Scientist: The target is a MarR family transcriptional regulator from Bacillus: MTYFDEVVARLNIDDVSLLTLLQECGANRLIKGMTKEDFKIESVKLDTQFSEATIRSALSKLEALLLIERDSTSKHHKFIITSYGIMALEYHLEGEMI

The starting design is a nanobody, numbered sequentially along its chain: EVQLVESGGGLVQPGGSLRLSCAASGFSRYFFLSIGWVRRAPGKGEELVAYIRVLAGETDYADSVKGRFTISADISKNTAYLQMNSLRVEDTAVYYCAKMLQDDLRFAHHWGQGTLVTVSS

Modelled complex:
């Protein structure tokens, strides 16, 4: 059992969904970072609706787990997925194979 | 159970066209936003021929197929496509679709069983 087994076990479907949106939008670079509003916009394209409370809660959790980073240098904070966030998605995808 | 099923392969003459499909099932809602088509020719290794990340609006192609192949995806049908035009004998291979987090074979986490494309006169 690895540390990431425990991290992945703590991720709910909303957490994984937000990580997935970051990865699929290319938000592993700051210029492609996503704001909270971007999460709402992109989730509609996937026929999924997140409340502001859900987005805020998931982002806070993912940031605390170091799976995402926040850039607060502009008025609307941007979030990017970290290398650890990508690893967590890989662990999740491999777990679904089993 | 996660499954990727390729179809549309077959025998075609040089200069012809084929459209491959990759249907996905058993994945969560985040699947089929990024996938690649990989081919394996007889006696050769794997080559990533096309990659798409739908939400980022990004596509990438191997130099050997650029201008001839087009990758696309339909999120509502959980299906990806590879349109292959101006086919050549060297395009003969088994074609696989793969769920790929990034444009690199190291990030291929799920593979289909493959569909054979034979280009010969």
């Amino acid at each position: 059992m690895t540390y990431f087994d425990e991290v992945v076990a703590r991720l709910n479907i909303d957490d994984v969904s937000l990580l997935t949106l970051l990865q699929e939008c290319g938000a592993n670079r700051l210029i492609k970072g996503m704001t909270k509003e971007d999460f709402k916009i992109e989730s509609v394209k996937l026929d999924t609706q997140f409340s502001e409370a859900t987005i805020r809660s998931a982002l806070s959790k993912l940031e605390a787990l170091l799976l995402i980073e926040r850039d607060s240098t502009s008025k609307h904070h941007k979030f990017i997925i970290t290398s650890y966030g990508i690893m967590a998605l890989e662990y999740h995808l491999e777990g679904e194979m089993i | 159970e996660v499954q990727l099923v390729e179809s549309g392969g077959g025998l075609v003459q040089p200069g012809g066209s084929l459209r491959l499909s990759c249907a996905a099932s058993g994945f969560s809602r985040y699947f089929f936003l990024s996938i690649g088509w990989v081919r394996r020719a007889p006696g050769k290794g794997e080559e990533l021929v096309a990659y798409i990340r739908v939400l980022a609006g990004e596509t990438d192609y191997a130099d050997s197929v650029k201008g001839r192949f087009t990758i696309s995806a339909d999120i509502s049908k959980n299906t990806a496509y590879l349109q292959m035009n101006s086919l050549r004998v060297e395009d003969t291979a088994v074609y696989y679709c793969a769920k790929m987090l990034q444009d690199d074979l190291r990030f291929a986490h799920h593979w289909g069983q493959g569909t054979l494309v034979t280009v010969s006169s």

How does it sit?

Colleague: Every structure and outcome here comes from a prediction model, with no binding measured. The nanobody covers a mostly helical surface around target Glu24. Binder Ser34 hydrogen-bonds to that glutamate, Lys99 forms a salt bridge with it, Ala56 pairs with its backbone, and Leu33, Arg53 and Leu55 pack around it. In CDR3, binder Leu101, His109 and His110 lie along the target stretch from Leu89 to Met97. We'll compare each candidate with the best design so far, the template.

Scientist: Binder Arg29 rests against target Ile13, and binder His109 against target Glu90 and Leu93. How do R29L and H109R together change affinity?

Colleague: They probably lower it sharply, so the template stays. The model finds no convincing placement for this candidate, and either substitution could be responsible.

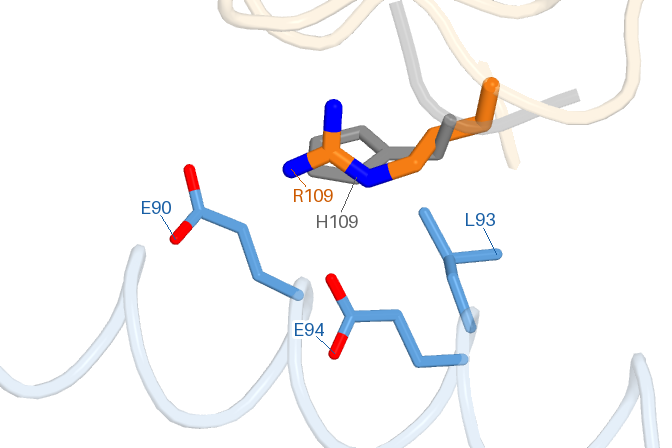
H109R overlaid on the earlier pose near target Glu90, Leu93 and Glu94, with the old side chain gray, the new one orange and target residues blue. The close-ups each come from a single predicted structure, whose polar contacts are dashed; some don't hold up in repeat predictions, and the text doesn't count them.

Scientist: Binder Phe32 has no steady target contact, while Arg53 in CDR2 leans on target Glu24. True or false: F32I with R53K strengthens binding.

Colleague: True, predicted binding improves, and this becomes the template. Lys53 still touches target Glu24 and adds a hydrogen bond to the backbone of target Gln23, while Ile32 has no lasting partner. The shorter lysine may place its charge better, though an indirect effect of Ile32 is also possible.

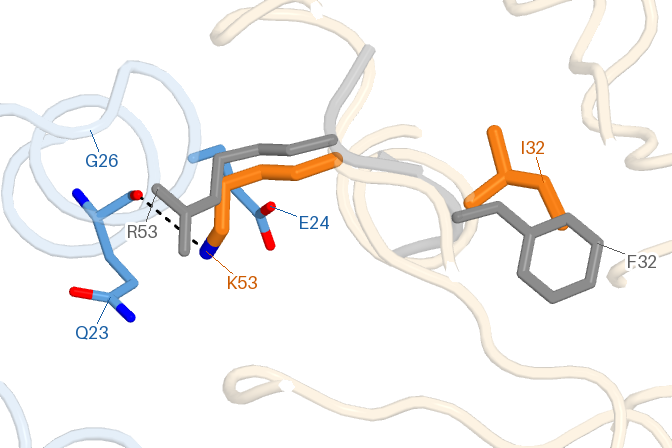
R53K and F32I, with target Gln23, Glu24 and Gly26.

Scientist: Ser28 in CDR1 makes no consistent contact. Does S28N make this binder stickier?

Colleague: No, it's predicted to be about equally sticky, so Ser28 stays. Asn28 hydrogen-bonds to target Glu96, but binder His109 loses its hydrogen bond to target Glu90. The two changes may cancel.

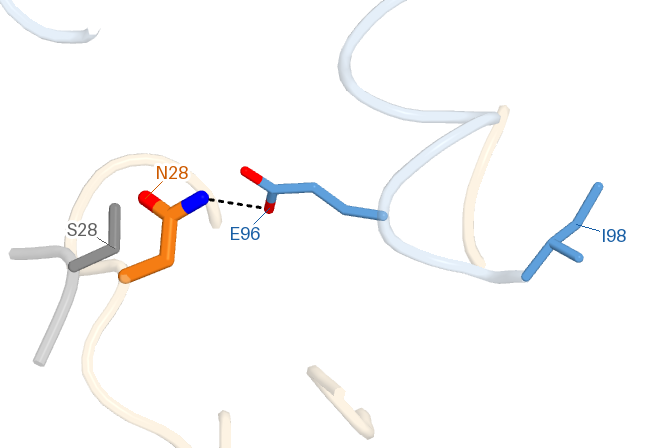
S28N, with target Glu96 and Ile98.

Scientist: Binder Leu55 sits against target Glu24 and Cys25, and Phe107 in CDR3 against target Glu90. Is L55V with F107R a gain-of-affinity pair?

Colleague: No, it greatly reduces predicted affinity, and the template stands. No reliable pose emerges. Valine may be too short to fill leucine's space, and arginine gives up an aromatic face, however attractive its charge looks beside a glutamate. Their effects can't be separated.

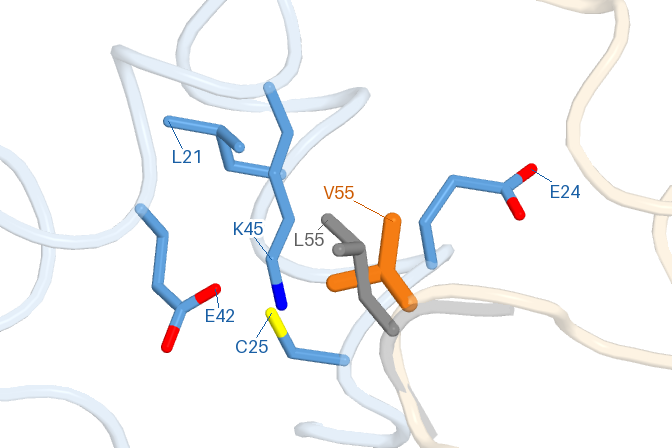
L55V, with target Leu21, Glu24, Cys25, Glu42 and Lys45.

Scientist: Leu33 in CDR1 touches target Glu24 and Leu46, and binder Leu55 covers target Glu24 and Cys25. Before I order L33S with L55I, does the pair hurt binding?

Colleague: Yes, binding is expected to suffer badly, so both leucines stay. The model can't settle on a binding position. Serine removes nonpolar bulk and isoleucine branches closer to the backbone, so either might spoil the fit around target Glu24.

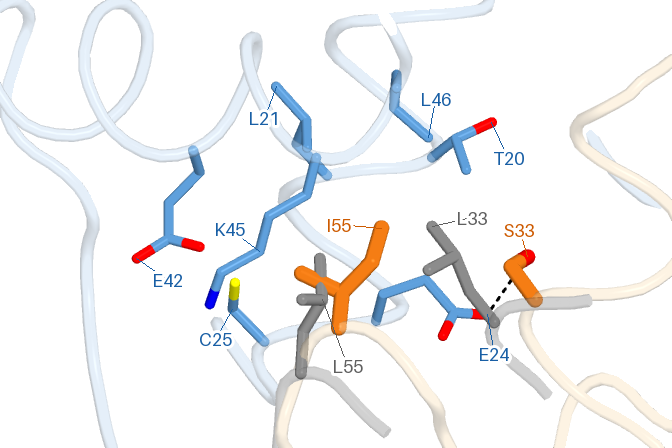
L33S and L55I, with target residues including Glu24, Cys25 and Leu46.

Scientist: In the template, binder Arg29 hydrogen-bonds to the target's Thr48 and Leu46 backbone, and binder Leu55 packs as before. Does a candidate with R29G and L55M retain less affinity?

Colleague: Yes, it's predicted to retain less, so neither is kept. Met55 preserves leucine's contacts and reaches target Glu42, but Gly29 holds on to nothing. Binder Ser28 gains a hydrogen bond to target Glu96, while binder His109 loses its bond to target Glu90. Losing arginine's bonds is a plausible cause, though methionine may contribute.

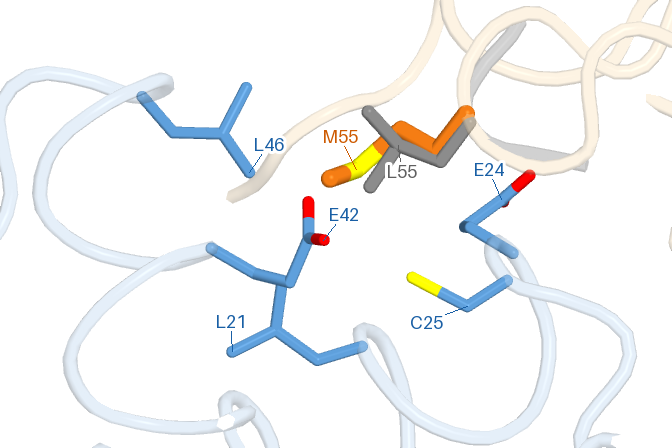
L55M, with target Leu21, Glu24, Cys25, Glu42 and Leu46.

Scientist: Tyr30 in CDR1 lies against target Ser17, Thr20 and Leu46. How does Y30W change affinity?

Colleague: It probably raises it, and Trp30 joins the template. The tryptophan rests on target Thr20, and binder Arg29 gains a salt bridge to target Asp47. Its own contacts don't explain the gain, but the larger ring may seat the loop more favorably.

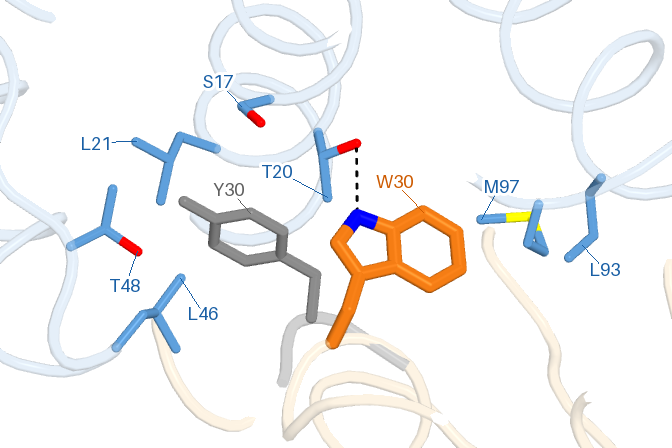
Y30W, with target residues including Ser17, Thr20, Leu21, Leu46 and Thr48.

Scientist: Binder Trp30 now touches target Thr20, and Glu58 in CDR2 forms salt bridges with the target's Arg29 and Lys32. True or false: W30V with E58A strengthens binding.

Colleague: False; modelled binding gets much weaker, and the template stays. Val30 still meets target Thr20, but Ala58 has no steady partner. Binder Arg29 loses its bridge to target Asp47, and binder Leu101 and Gln102 stop packing against target Gln23 and Ile86, respectively, although binder His109 gains packing on target Glu90. Removing the ring, the charge or both seems to loosen the wider interface.

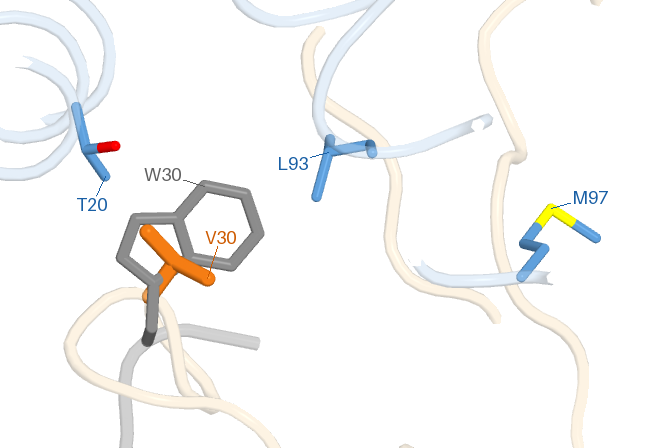
W30V, with target Thr20, Leu93 and Met97.

Scientist: Ala56 in CDR2 bonds backbone to backbone with target Glu24 and nestles against target Cys25. Does A56N make the binder stickier?

Colleague: No, far less sticky by prediction, so Ala56 stays. Asn56 still touches target Cys25, but hydrogen-bonds to that residue's backbone in place of Glu24's. Binder Lys53 stops packing on target Glu24, and binder Glu58 loses target Lys32. Binder Arg29 trades target Asp47 for Asp14 and Ser17, and binder Ser28 bonds to target Glu96. The larger side chain probably shifts the nanobody, and the new polar contacts don't compensate.

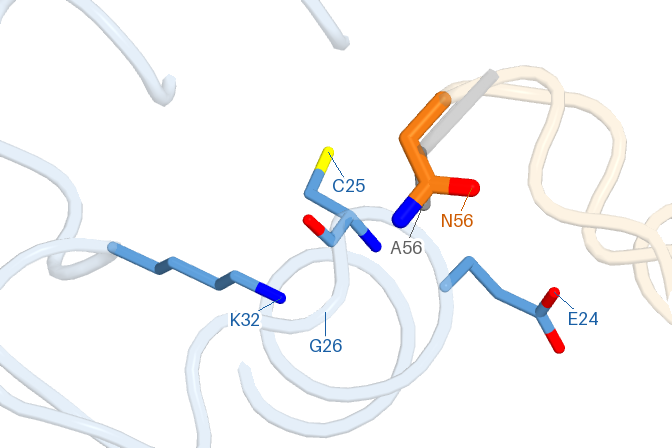
A56N, with target Glu24, Cys25, Gly26 and Lys32.

Scientist: Binder Ser34 hydrogen-bonds to target Glu24. Binder Leu101 bonds through its backbone to target Gln23 and packs against the target's Gln23, Leu89, Glu90 and Leu93. Is S34R with L101V a gain-of-affinity pair?

Colleague: No, computed affinity falls steeply, and neither is carried forward. There's no trustworthy pose to inspect. Arginine may be too bulky for serine's place, and valine may fall short of the target's leucines.

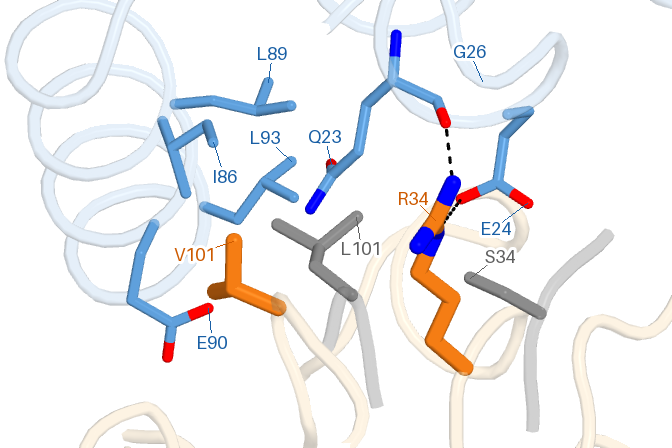
S34R and L101V, with target residues including Gln23, Glu24, Leu89 and Leu93.

Scientist: Phe27 in CDR1 touches target Met97, and binder Phe107 touches target Glu90. Before I put F27N with F107Y on the order sheet, does the pair hurt binding?

Colleague: No, it's predicted to help, and both enter the template. Asn27 has no steady contact, Tyr107 still lies against target Glu90, and binder Trp30 gains packing on target Thr48. Removing the phenylalanine may let CDR1 settle differently, but this candidate alone can't assign the credit.

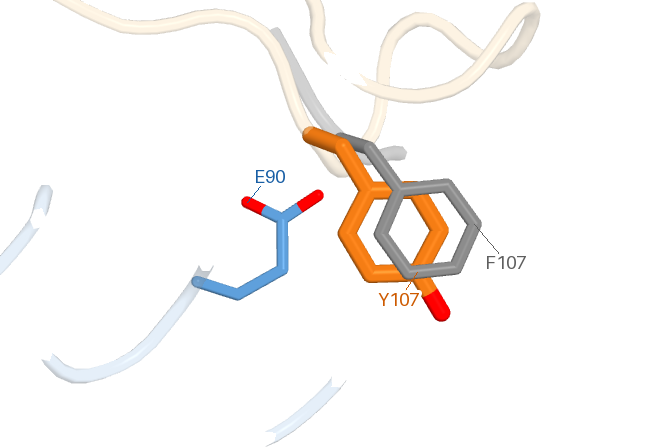
F107Y, with target Glu90.

Scientist: Binder Ser34 bonds to target Glu24, and binder Glu58 pairs with the target's Arg29 and Lys32. Does a candidate with S34R and E58D retain less affinity than the template?

Colleague: Yes, far less in the prediction, so the template holds. The model can't place it reliably. Aspartate keeps the charge with a shorter reach. Both candidates carrying S34R fare badly, which suggests crowding near target Glu24, though neither isolates it.

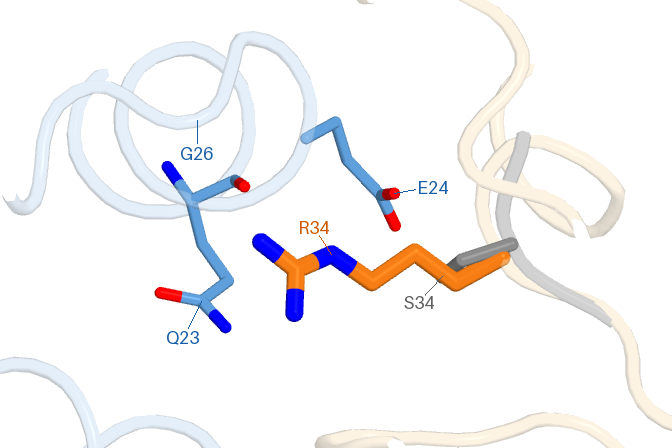
S34R overlaid on the earlier pose, with target Gln23, Glu24 and Gly26.

Scientist: In this template, binder Trp30 spans target Ser17, Thr20, Leu21, Leu46 and Thr48. How does W30F change affinity?

Colleague: It probably lowers it, so Trp30 stays. Phe30 reaches only target Thr20 and Leu46. Tryptophan's fused rings seem to cover this patch better than a single ring, which also fits its advantage over tyrosine.

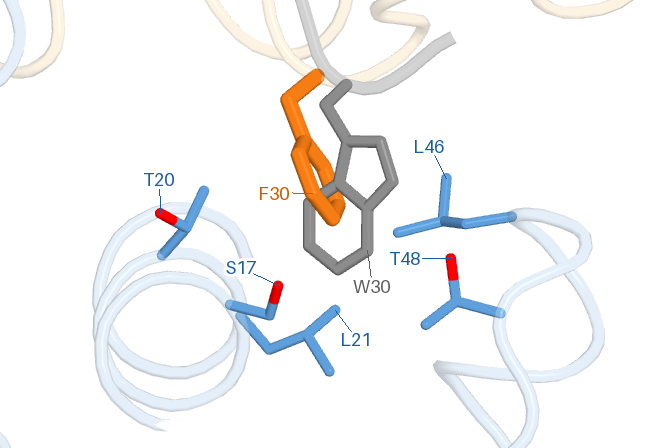
W30F, with target Ser17, Thr20, Leu21, Leu46 and Thr48.

Scientist: Binder Leu33 sits against target Glu24 and Leu46. True or false: L33D strengthens binding.

Colleague: False; predicted binding is far weaker, and leucine stays. No dependable pose appears. Aspartate would remove nonpolar packing and put a negative charge beside target Glu24. A need for hydrophobic bulk here would also fit the candidate carrying L33S.

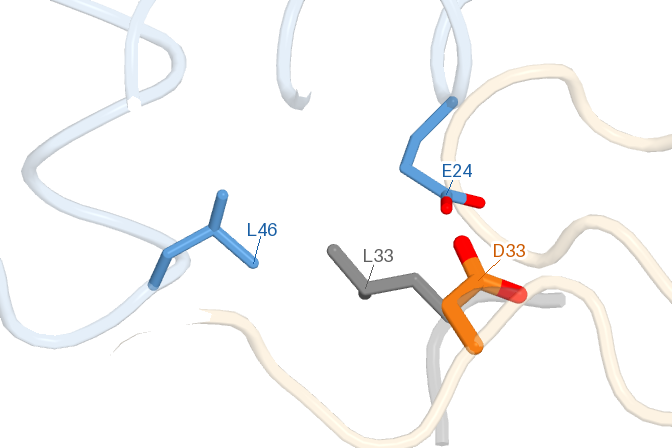
L33D, with target Glu24 and Leu46.

Scientist: Binder Glu58 has those salt bridges to the target's Arg29 and Lys32. Does E58L make the binder stickier?

Colleague: No, about equally sticky in the model, so the template keeps Glu58. Leu58 makes no steady contact, so the bridges appear dispensable, perhaps because water competes for those charges. That points toward W30V as the trouble in its pairing with E58A, although alanine needn't behave like leucine.

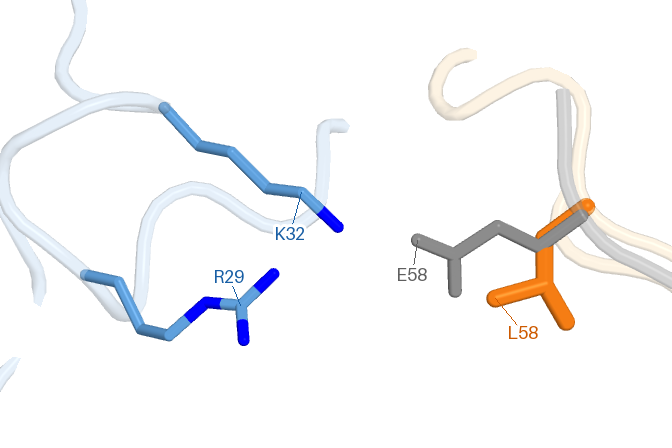
E58L, with target Arg29 and Lys32.

Scientist: Binder Ser34 bonds to target Glu24, while binder Ala56 touches target Cys25 and uses its backbone to bond to target Glu24 and Lys32. Is S34D with A56G a gain-of-affinity pair?

Colleague: No, expected affinity drops heavily, and the template is unchanged. The model offers no credible bound arrangement. Aspartate probably repels target Glu24, while glycine removes a packing methyl group and may loosen the loop. Either could be enough.

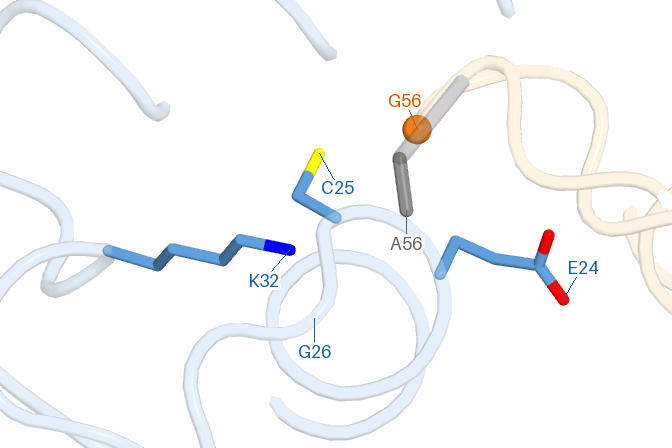
A56G, with target Glu24, Cys25, Gly26 and Lys32.

Scientist: Binder Tyr107 rests on target Glu90. Before I order Y107F, does it hurt binding?

Colleague: No, it's predicted to be essentially neutral, and Tyr107 stays. Phe107 makes the same contact, so the hydroxyl seems to add little. That implies F27N supplies the gain in its pairing with F107Y.

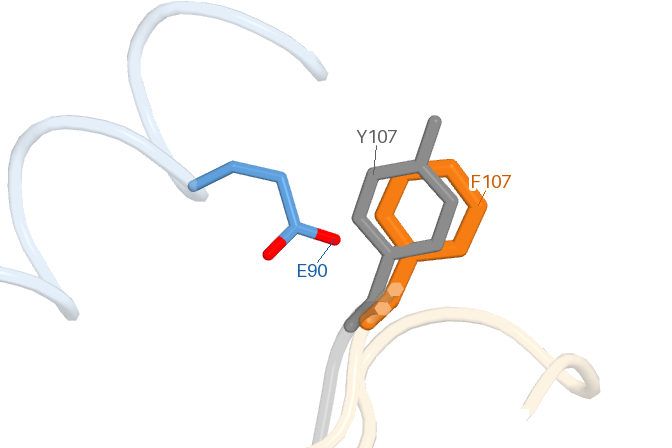
Y107F, with target Glu90.

Scientist: Which design comes out best overall?

Colleague: The one carrying F27N, Y30W, F32I, R53K and F107Y: EVQLVESGGGLVQPGGSLRLSCAASGNSRWFILSIGWVRRAPGKGEELVAYIKVLAGETDYADSVKGRFTISADISKNTAYLQMNSLRVEDTAVYYCAKMLQDDLRYAHHWGQGTLVTVSS

Its predicted binding is far better than the starting design's, though confidence in the interface is only moderate.

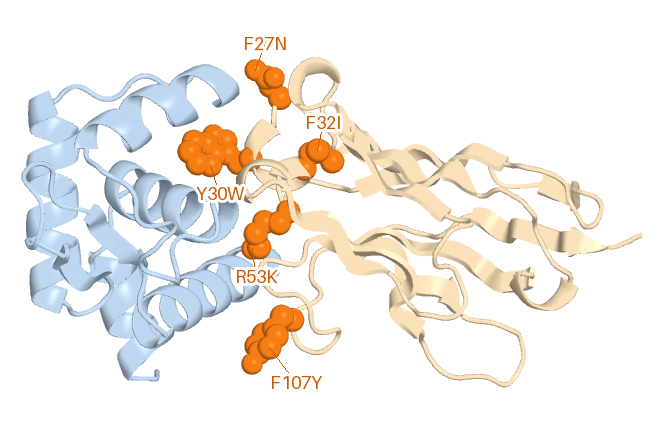
The whole final complex, with the target pale blue, the binder pale orange and side chains that differ from the start as orange spheres.

Scientist: So what does this target want from a binder?

Colleague: The predictions favor a close fit around target Glu24. On the binder, that means hydrophobic Leu33, small polar Ser34, compact Ala56 with its backbone bonds, and Lys53 and Leu55 alongside. They also favor tryptophan at binder position 30, covering the patch around target Thr20 and Leu46. Binder Arg29 reaches target Asp47, while binder Leu101 and His109 hold the helix around target Leu93. The evidence is most direct for binder positions 30, 33 and 56. The others change only in pairs, and binder Lys99, which bridges to target Glu24, is untested.

The model tolerates asparagine at binder position 28, leucine at 58, and phenylalanine or tyrosine at 107, and appears to prefer asparagine to phenylalanine at 27. It argues against acidic side chains beside target Glu24, extra bulk at binder position 56 and probably 34, and a smaller side chain at 30.